Student: The target is zinc finger BED domain containing protein 1 from Clupeocephala, possibly just one domain: MAVNQVSRLLGKIRRAVSFFHRSTTAAHVLEQKQEMLHLPKHRLINDVATRWNSSYEMVERYLEQQSAVYSALSALKNKDIANLTDQEVRVTENVIEIMKPLKTVTTILSTETAPSVSMILPLKTMILKSMEQNDEDTPTVRELKHAIRENLQKRYSDAGLQDFLHKCTALDPRFKTLPHLDPVQVPVI

The starting antibody Fv has heavy (HC) and light (LC) chains, each numbered sequentially: VH: EVQLVESGPSLVKPSQTLSLTCSVTGDSIYYEFWNWIRKFPGNKLEFMGYIYGKGRTYYKPSLKSRISITRDTSKNQYFLQLNSVTAEDTATYYCARGIRYSKRSPITMDYWGQGTSVTVSS VL: DIQMTQTTSSLSASLGDGITISCRASQDVGIRLNWYQQKPDGTVKLLIYYAVLLRSGVPSRFSGSGSGTDYSLTISNLEQEDIATYFCQQARKRPTTFGGGTKLEIK

Here is the predicted structure of the unmutated complex.
């Protein structure tokens, strides 16, 4: 249910991003709207199908530039590229918030020079803490957090694998200094 | 569809407490931000405050000493109390649902009640 | 608090015309600017958020523009149902504040 909705939203965003990359005229109009709205002049970011973090970056940039994208599509009178509805924007922002701790962990794993196996359990623990239910979570956020928690616990439930990972963690001195990730709080304006 | 309905007295004497109820259907008041806004004679709108989360509140600083917003989630209602009213508190009072499209976006009032007129006079 | 000014308190226009309603903030609100419509019966609706984004169900003849301190609502092809008072609201800094409103009449 939520996975299918997210997949559709990613598809809508990807089509818009691709449109602005393949059309010189559209890219110019987008830049004009960014200037008029006093937004950062940042290019939209394509995602890469084999790299999860790139979809996060694509969505984050799209949301940053949403007013400029909306205004540009209107000025171009484009009928083929859909804007997100206000409800879809909200779902997309909830997804990005939930995925932010996962992006942080993935970045740590891709930039560390030490054996990554010893980091698995500490980083799994950080992710599970980030996915703890918050009283302020919407039903959609709650469902997504639950799905992520279940998937992580299932993948690492094997006793032999857990024993091996605990031993690797215990031997690595870095885990006394590994950054702690707190659950994301919804800021109030 | 979300609907908000204000109720309470239409006349309040000076120095008394104004108490209003917002009854909400179509959404749970446990989520989102639940606002009180008033419109003075002359069309000036004033944000008063909201309640959200576990009953946390934010109040406009100029009202903070006189205002209280509370809720009853079992009845899906939230409440305004404004103490020590004067004729300057005469206004139409609205309840409104506030939503945040993202954590980086501000609260936007997407559904409003019809408003209830309150006169403060002797 | 950020003060919001709508210098035109009343507008009169003909059906089919276009009009522009101005809103000015006392300081930069970074496109955190909303537009509301209040009909004569008292009903209030959100039209536009983030200065330019139409809420679902709002006719495309409504559009928003502006940045910094200066914002506008444009209504093209005016219809009878557009008779209302229009309010801007900044939502950059708490407490959120509203403009004084612009009443639109169709002659």
């Amino acid at each position: 249910m939520a996975v299918n909705q997210v997949s559709r939203l990613l598809g809508k965003i990807r089509r818009a991003v691709s449109f602005f990359h393949r059309s010189t005229t559209a890219a110019h109009v987008l830049e004009q709207k960014q200037e008029m709205l006093h937004l950062p002049k940042h290019r939209l970011i394509n995602d890469v199908a084999t790299r999860w973090n790139s979809s996060y970056e694509m969505v984050e940039r799209y949301l940053e530039q949403q007013s400029a994208v909306y205004s540009a599509l209107s000025a171009l009178k484009n009928k083929d590229i859909a804007n997100l509805t206000d409800q879809e924007v909200r779902v997309t922002e909830n997804v990005i918030e939930i995925m932010k701790p996962l992006k942080t962990v993935t970045t740590i794993l891709s930039t560390e020079t030490a054996p990554s196996v010893s980091m698995i359990l500490p980083l799994k623990t950080m992710i599970l803490k980030s996915m703890e239910q918050n009283d302020e979570d919407t039903p959609t956020v709650r469902e997504l957090k639950h799905a992520i928690r279940e998937n992580l616990q299932k993948r690492y439930s094997d006793a032999g694998l857990q024993d091996f990972l605990h031993k690797c963690t215990a031997l690595d001195p870095r885990f006394k200094t590994l950054p702690h990730l707190d659950p994301v709080q919804v800021p109030v304006i | 569809e979300v609907q908000l309905v204000e109720s309470g007295p239409s006349l309040v004497k000076p120095s008394q407490t104004l108490s209003l109820t917002c009854s909400v259907t179509g959404d749970s008041i446990y989520y989102e931000f639940w606002n009180w806004i008033r419109k003075f004679p002359g069309n000036k709108l004033e944000f008063m405050g909201y309640i959200y989360g576990k009953g946390r509140t934010y109040y406009k600083p100029s009202l903070k000493s006189r205002i209280s917003i509370t809720r009853d989630t079992s009845k899906n209602q939230y409440f305004l109390q404004l103490n020590s009213v004067t004729a300057e508190d005469t206004a139409t009072y609205y309840c409104a649902r506030g939503i945040r499209y993202s954590k980086r976006s501000p609260i936007t009032m997407d559904y409003w009640g019809q408003g209830t007129s309150v006169t403060v006079s002797s | 608090d950020i003060q919001m000014t709508q210098t035109t308190s009343s507008l009169s226009a003909s059906l089919g015309d276009g009009i522009t309603i101005s809103c000015r903030a006392s300081q930069d609100v970074g496109i955190r600017l909303n537009w509301y419509q209040q009909k004569p019966d008292g009903t209030v609706k959100l039209l536009i958020y983030y200065a330019v984004l139409l809420r679902s169900g709002v006719p495309s003849r409504f559009s928003g523009s502006g940045s910094g301190t200066d914002y506008s609502l444009t209504i093209s092809n005016l219809e009878q149902e557009d008779i209302a008072t229009y309010f801007c609201q900044q939502a950059r800094k708490r407490p959120t504040t509203f403009g004084g409103g612009t009443k639109l009449e169709i002659k």

Where do they meet?

Tutor: The site includes the target's helical residues Leu37, Glu60, Gln66, Ser67, Tyr70, Asp86, Val89, Arg90 and Glu93, plus its loop residues His38, Leu39 and Asp135 to Thr138. Every structure and binding effect here is a prediction, not an experimental finding.

Student: In CDR-L2, LC Tyr50 makes a backbone hydrogen bond with target Ser67. What does Y50N do?

Tutor: It is predicted to stabilize the complex and becomes the current lead. LC Asn50 only grazes Ser67, so the contacts don't explain the gain, though the ring seems unnecessary.

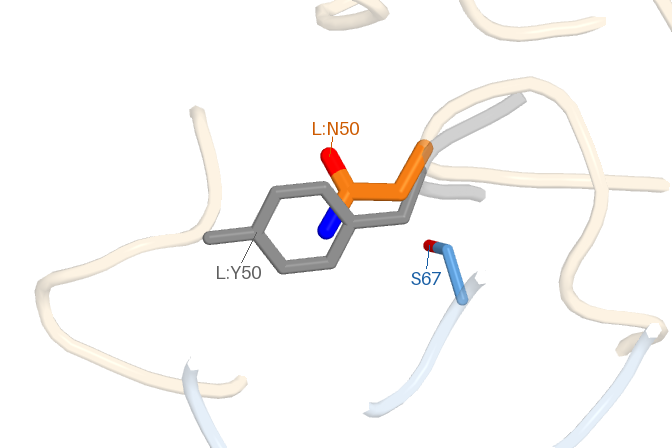
LC Y50N beside target Ser67, with the old side chain gray, the new one orange and target residues blue. Each close-up shows one of several predicted models, with close polar atoms joined by dashes; only those that persist from model to model count as bonds in the text.

Student: HC Ser102 in CDR-H3 rests against target Glu93, and LC Leu54 in CDR-L2 brushes target Tyr70. What about HC S102I + LC L54F?

Tutor: The pair is predicted to destabilize the complex and is dropped. HC Ile102 adds target Leu63 as a partner, and LC Phe54 lies against Tyr70. Extra hydrophobic contact apparently isn't enough, and neither change can be singled out.

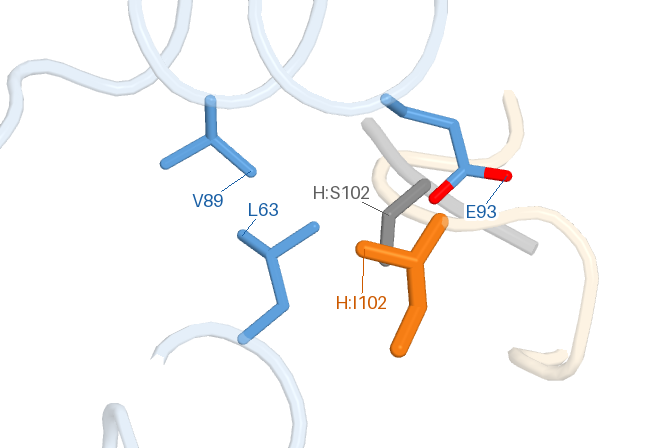
HC S102I with target Leu63, Val89 and Glu93.

Student: LC Ile31 in CDR-L1 sits against target Leu37, while LC Arg55 in CDR-L2 hardly reaches target Asp86 in this lead. How does LC I31F + R55N fare?

Tutor: It is predicted to destabilize the complex severely, so the lead stays. No reliable binding arrangement emerges. The ring may fit poorly beside Leu37, but either change could be responsible.

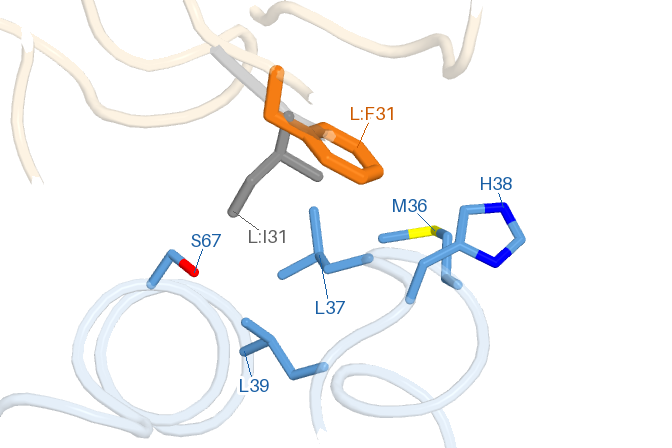
LC I31F with target Met36 through Leu39 and Ser67.

Student: And LC I31N alone, at that same contact with target Leu37?

Tutor: This variant is predicted to destabilize the complex and is set aside. LC Asn31 hydrogen-bonds to Leu37's backbone, while LC Ser67 stops packing against Leu37 and HC Lys103 loses its bonds to target Glu93 and Glu97. A polar bond seems a poor substitute for isoleucine's hydrophobic fit.

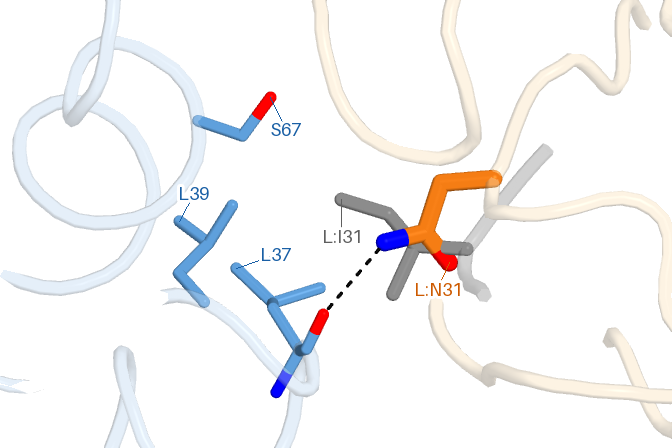
LC I31N with target Leu37, Leu39 and Ser67.

Student: HC Tyr30 in CDR-H1 skims target Asp135. HC Arg104 in CDR-H3 forms a salt bridge with target Glu60 and touches Leu63 and Glu64. What happens with HC Y30T + R104S?

Tutor: Together they are predicted to stabilize the complex, and both enter the current lead. HC Thr30 grazes Asp135 and Glu136, and HC Ser104 has no lasting contact. HC Tyr101 gains target Val89 and LC Asn50 gains a backbone hydrogen bond with target Ser67, although HC Lys103 loses its bridge to target Glu97. Smaller side chains may let neighbors settle, but the credit can't be divided.

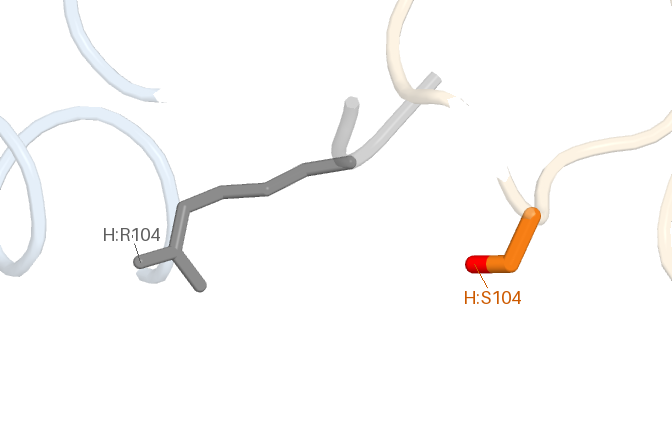
HC R104S, with the old binder overlaid on the new pose and no target residue close enough to draw.

Student: HC Ile107 in CDR-H3 has no steady partner, and LC Leu53 in CDR-L2 nestles against target Gln66 and Tyr70. What of HC I107P + LC L53K?

Tutor: Here the prediction is a large destabilization, with no trustworthy pose, so neither is kept. Proline could distort the loop, or lysine could put charge where leucine covers an aromatic ring.

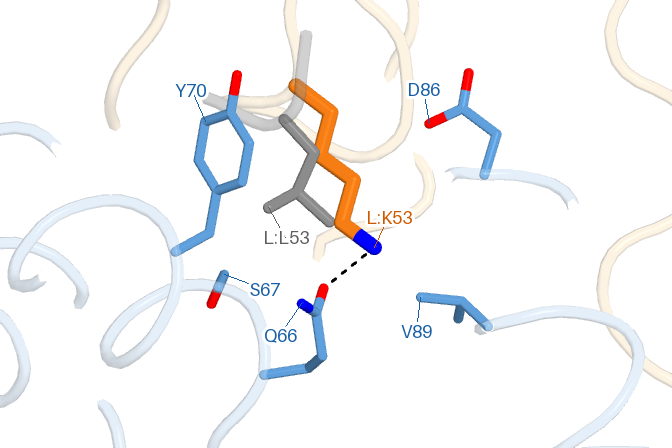
LC L53K with target Gln66, Ser67, Tyr70, Asp86 and Val89.

Student: LC Arg55 now packs against target Asp86 and forms a salt bridge with it. What does R55M do?

Tutor: It is predicted to stabilize the complex and joins the current lead. LC Met55 keeps the packing without the charge. Perhaps the bridge never repaid the cost of stripping water from two charged groups.

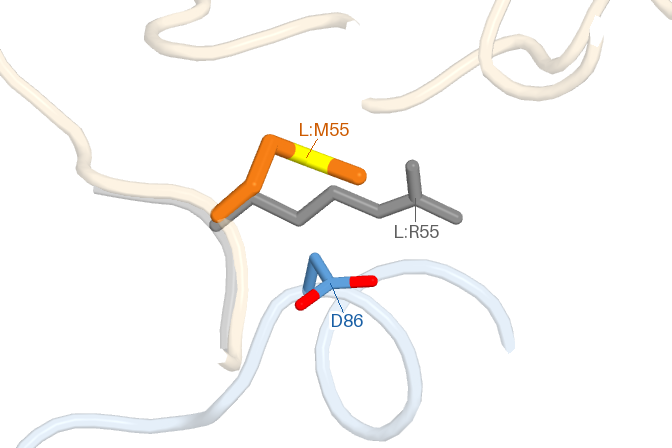
LC R55M beside target Asp86.

Student: LC Ile31 now touches target Leu37 and Leu39. How about I31K?

Tutor: That is predicted to destabilize the complex greatly, and isoleucine stays. The pose becomes too uncertain to read contacts from, but a long, charged side chain probably suits two leucines badly.

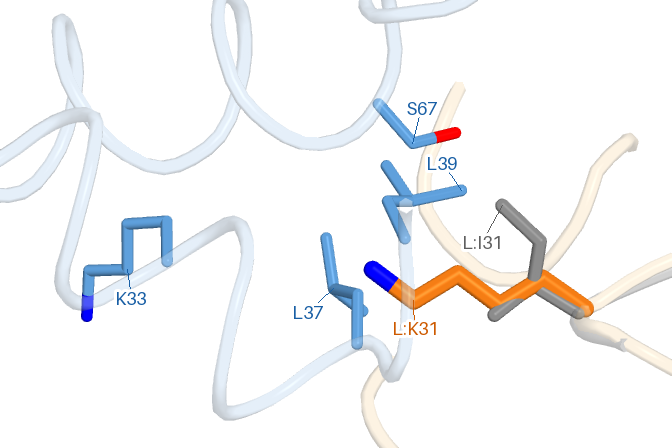
LC I31K overlaid on the earlier design's pose, with target Lys33, Leu37, Leu39 and Ser67.

Student: HC Gly53 in CDR-H2 just reaches target Glu136. What does G53S bring?

Tutor: Predicted stability is about the same, so the lead stands. HC Ser53 is equally peripheral, though HC Lys54 gains a backbone hydrogen bond with Glu136. There seems to be room for a small side chain, but little reward.

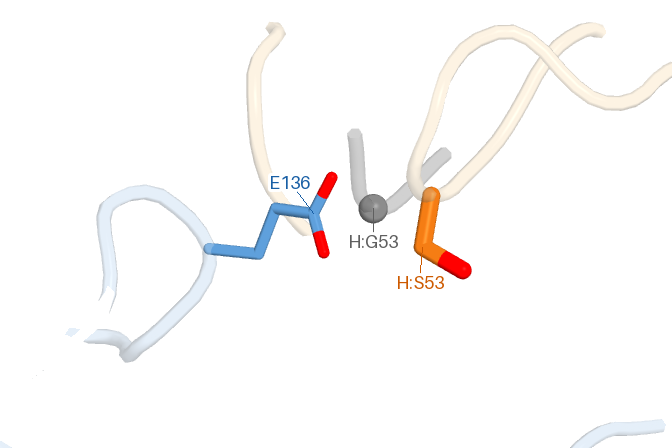
HC G53S beside target Glu136.

Student: HC Tyr31 in CDR-H1 covers target Asp137, Thr138 and Pro139, and HC Tyr101 in CDR-H3 covers target Asp86, Val89 and Arg90. What about HC Y31V + Y101D?

Tutor: The variant is predicted to destabilize the complex sharply and is discarded. The pose shifts, HC Val31 has no steady contact, and HC Asp101 lands near target Glu93, another negative charge. Losing two broad rings and adding repulsion probably hurts, in unknown shares.

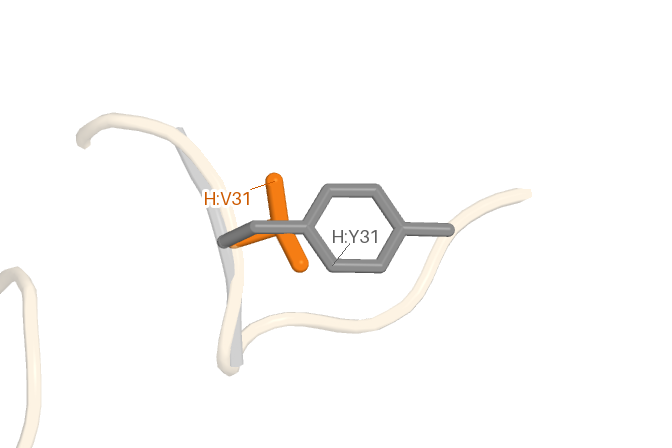
HC Y31V, with the old binder overlaid on the new pose and no target residue near enough to show.

Student: HC Lys103 in CDR-H3 forms a salt bridge with target Glu60. What follows from K103N?

Tutor: The complex is predicted to be about as stable, and the change isn't adopted. HC Asn103 makes a backbone hydrogen bond with target Glu93, and HC Lys54 gains one with target Glu136. These may offset the bridge, or it may contribute little.

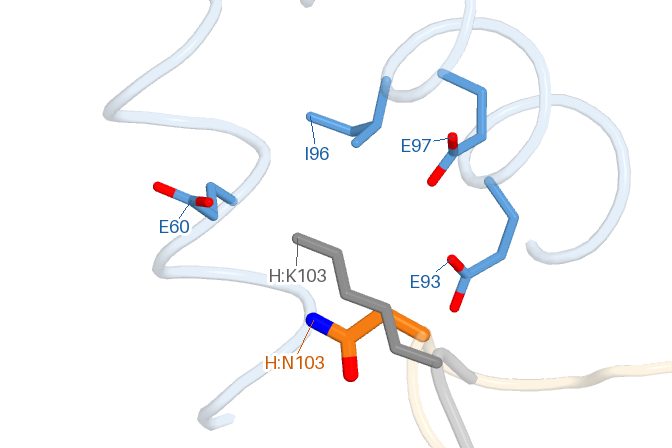
HC K103N with target Glu60, Glu93, Ile96 and Glu97.

Student: HC Ile99, also in CDR-H3, leans on target Arg90. And with I99M?

Tutor: Little changes in predicted stability, so isoleucine remains. HC Met99 leans on Arg90 too, suggesting either hydrophobic side chain can cover arginine's carbon stem.

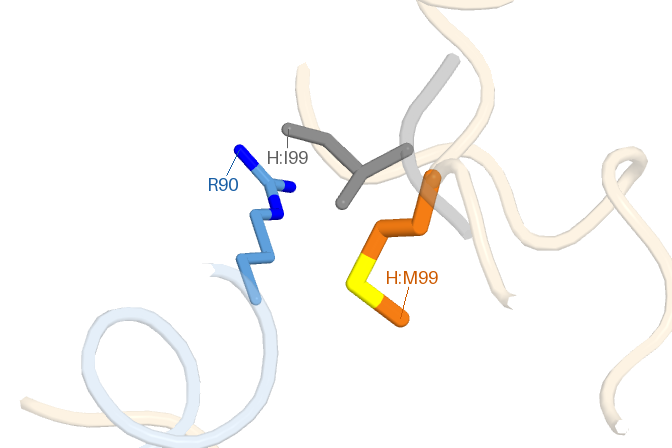
HC I99M beside target Arg90.

Student: HC Asp27 in CDR-H1 has no regular partner, while LC Ile31 contacts target Leu37 and Leu39. How does HC D27R + LC I31T do?

Tutor: It is predicted to destabilize the complex heavily and isn't carried forward. HC Arg27 brings positive charge near target Arg90, LC Thr31 scarcely meets Leu37, and hydrogen bonds to target Ser67 and His38 disappear. New HC contacts with target Glu93 and Glu97 evidently don't compensate. Both repulsion and lost packing are plausible causes.

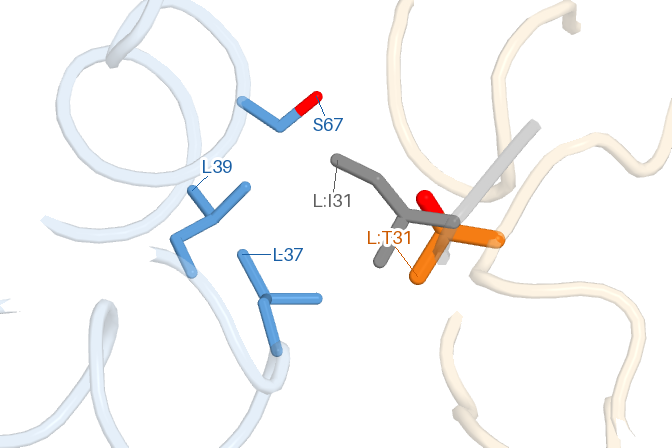
LC I31T with target Leu37, Leu39 and Ser67.

Student: HC Arg97 in CDR-H3 sits near the like charge of target Arg90. What does R97W do?

Tutor: Predicted stability hardly moves, and the lead is unchanged. HC Trp97 removes the repulsion but finds no steady partner. LC Asn50 gains a hydrogen bond to target Ser67, while LC Tyr49 loses target Asp86 and LC Ser67 loses its hydrogen bond to target His38. The effects may cancel.

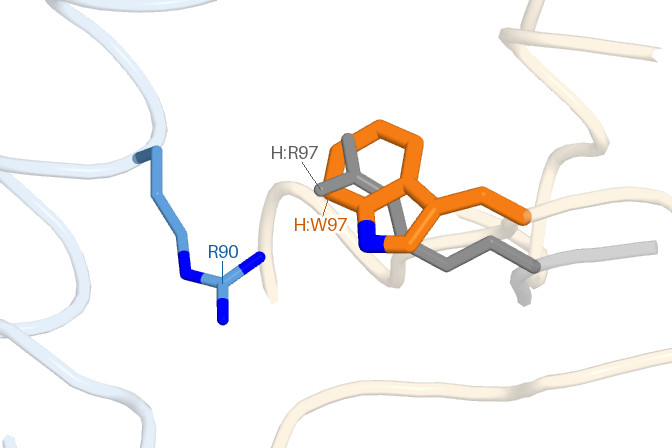
HC R97W with target Arg90.

Student: Starting again from HC Gly53 grazing target Glu136 and HC Arg97 near target Arg90, what about G53K + R97E?

Tutor: The pair is predicted to be roughly neutral and isn't kept. Despite the complementary charges, neither new residue forms a salt bridge. HC Thr30, Lys54 and Arg71 gain contacts with Glu136, possibly balanced by the same two LC losses seen with R97W.

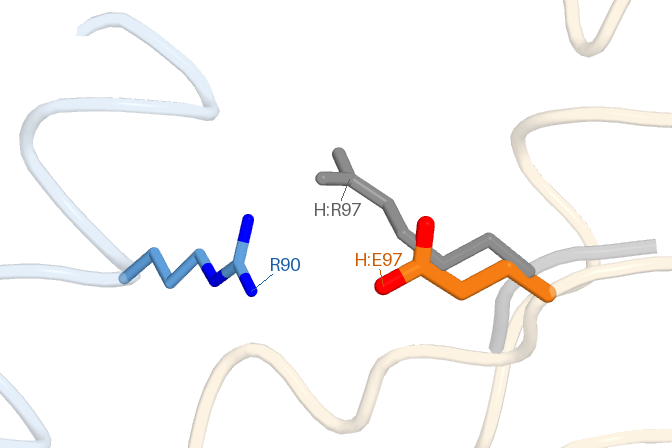
HC R97E with target Arg90.

Student: And HC G53Y, replacing that glycine at the edge of target Glu136?

Tutor: It is predicted to destabilize the complex, so glycine stays. HC Tyr53 meets target Asp135, but HC Tyr31 loses target Thr138. A rigid ring may disturb the nearby packing where serine or flexible lysine can be accommodated.

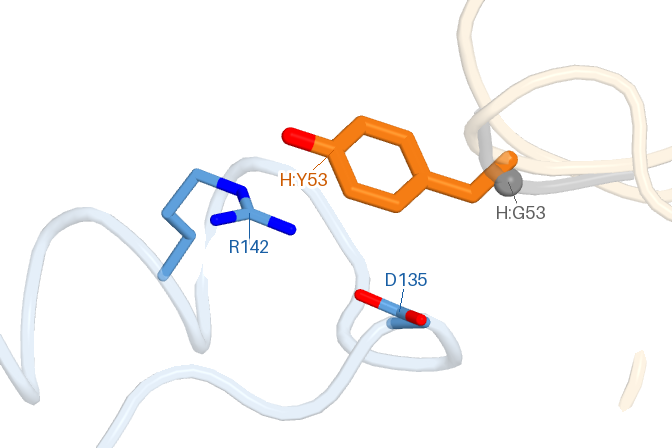
HC G53Y, with the old binder overlaid on the new pose, near target Asp135 and Arg142.

Student: Which design comes out best?

Tutor: The one carrying HC Y30T + R104S and LC Y50N + R55M. It is predicted to form a far more stable complex than the start, with a confidently modelled interface. Its sequence is: VH: EVQLVESGPSLVKPSQTLSLTCSVTGDSITYEFWNWIRKFPGNKLEFMGYIYGKGRTYYKPSLKSRISITRDTSKNQYFLQLNSVTAEDTATYYCARGIRYSKSSPITMDYWGQGTSVTVSS VL: DIQMTQTTSSLSASLGDGITISCRASQDVGIRLNWYQQKPDGTVKLLIYNAVLLMSGVPSRFSGSGSGTDYSLTISNLEQEDIATYFCQQARKRPTTFGGGTKLEIK

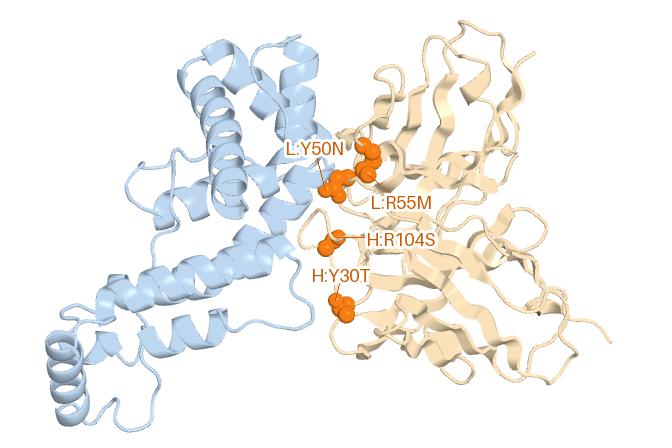
The final complex, with the target pale blue, the binder pale orange and changed side chains as orange spheres.

Student: What does this target want from a binder?

Tutor: The predictions favor well-fitted packing over extra charge. The clearest preference is for a compact hydrophobic residue, isoleucine, at LC 31 against target Leu37 and Leu39. They also favor keeping HC Tyr31 on target Asp137 to Pro139, HC Tyr101 on target Asp86, Val89 and Arg90, and LC Leu53 on target Gln66 and Tyr70, though that evidence comes from paired changes.

Methionine is preferred to arginine at LC 55, asparagine to tyrosine at LC 50, and small polar residues jointly suit HC 30 and 104. HC 97, 99 and 103 tolerate the alternatives tried. HC Glu32's salt bridge to target Arg90 and the hydrogen bonds from LC Ser56 to target Asp86 and LC Ser67 to target Met36 and His38 are present in the best design, but untested.

The predictions argue against polar or charged residues at LC 31, a bulky ring at HC 53 and, less certainly, new like charges beside target Arg90 or Glu93.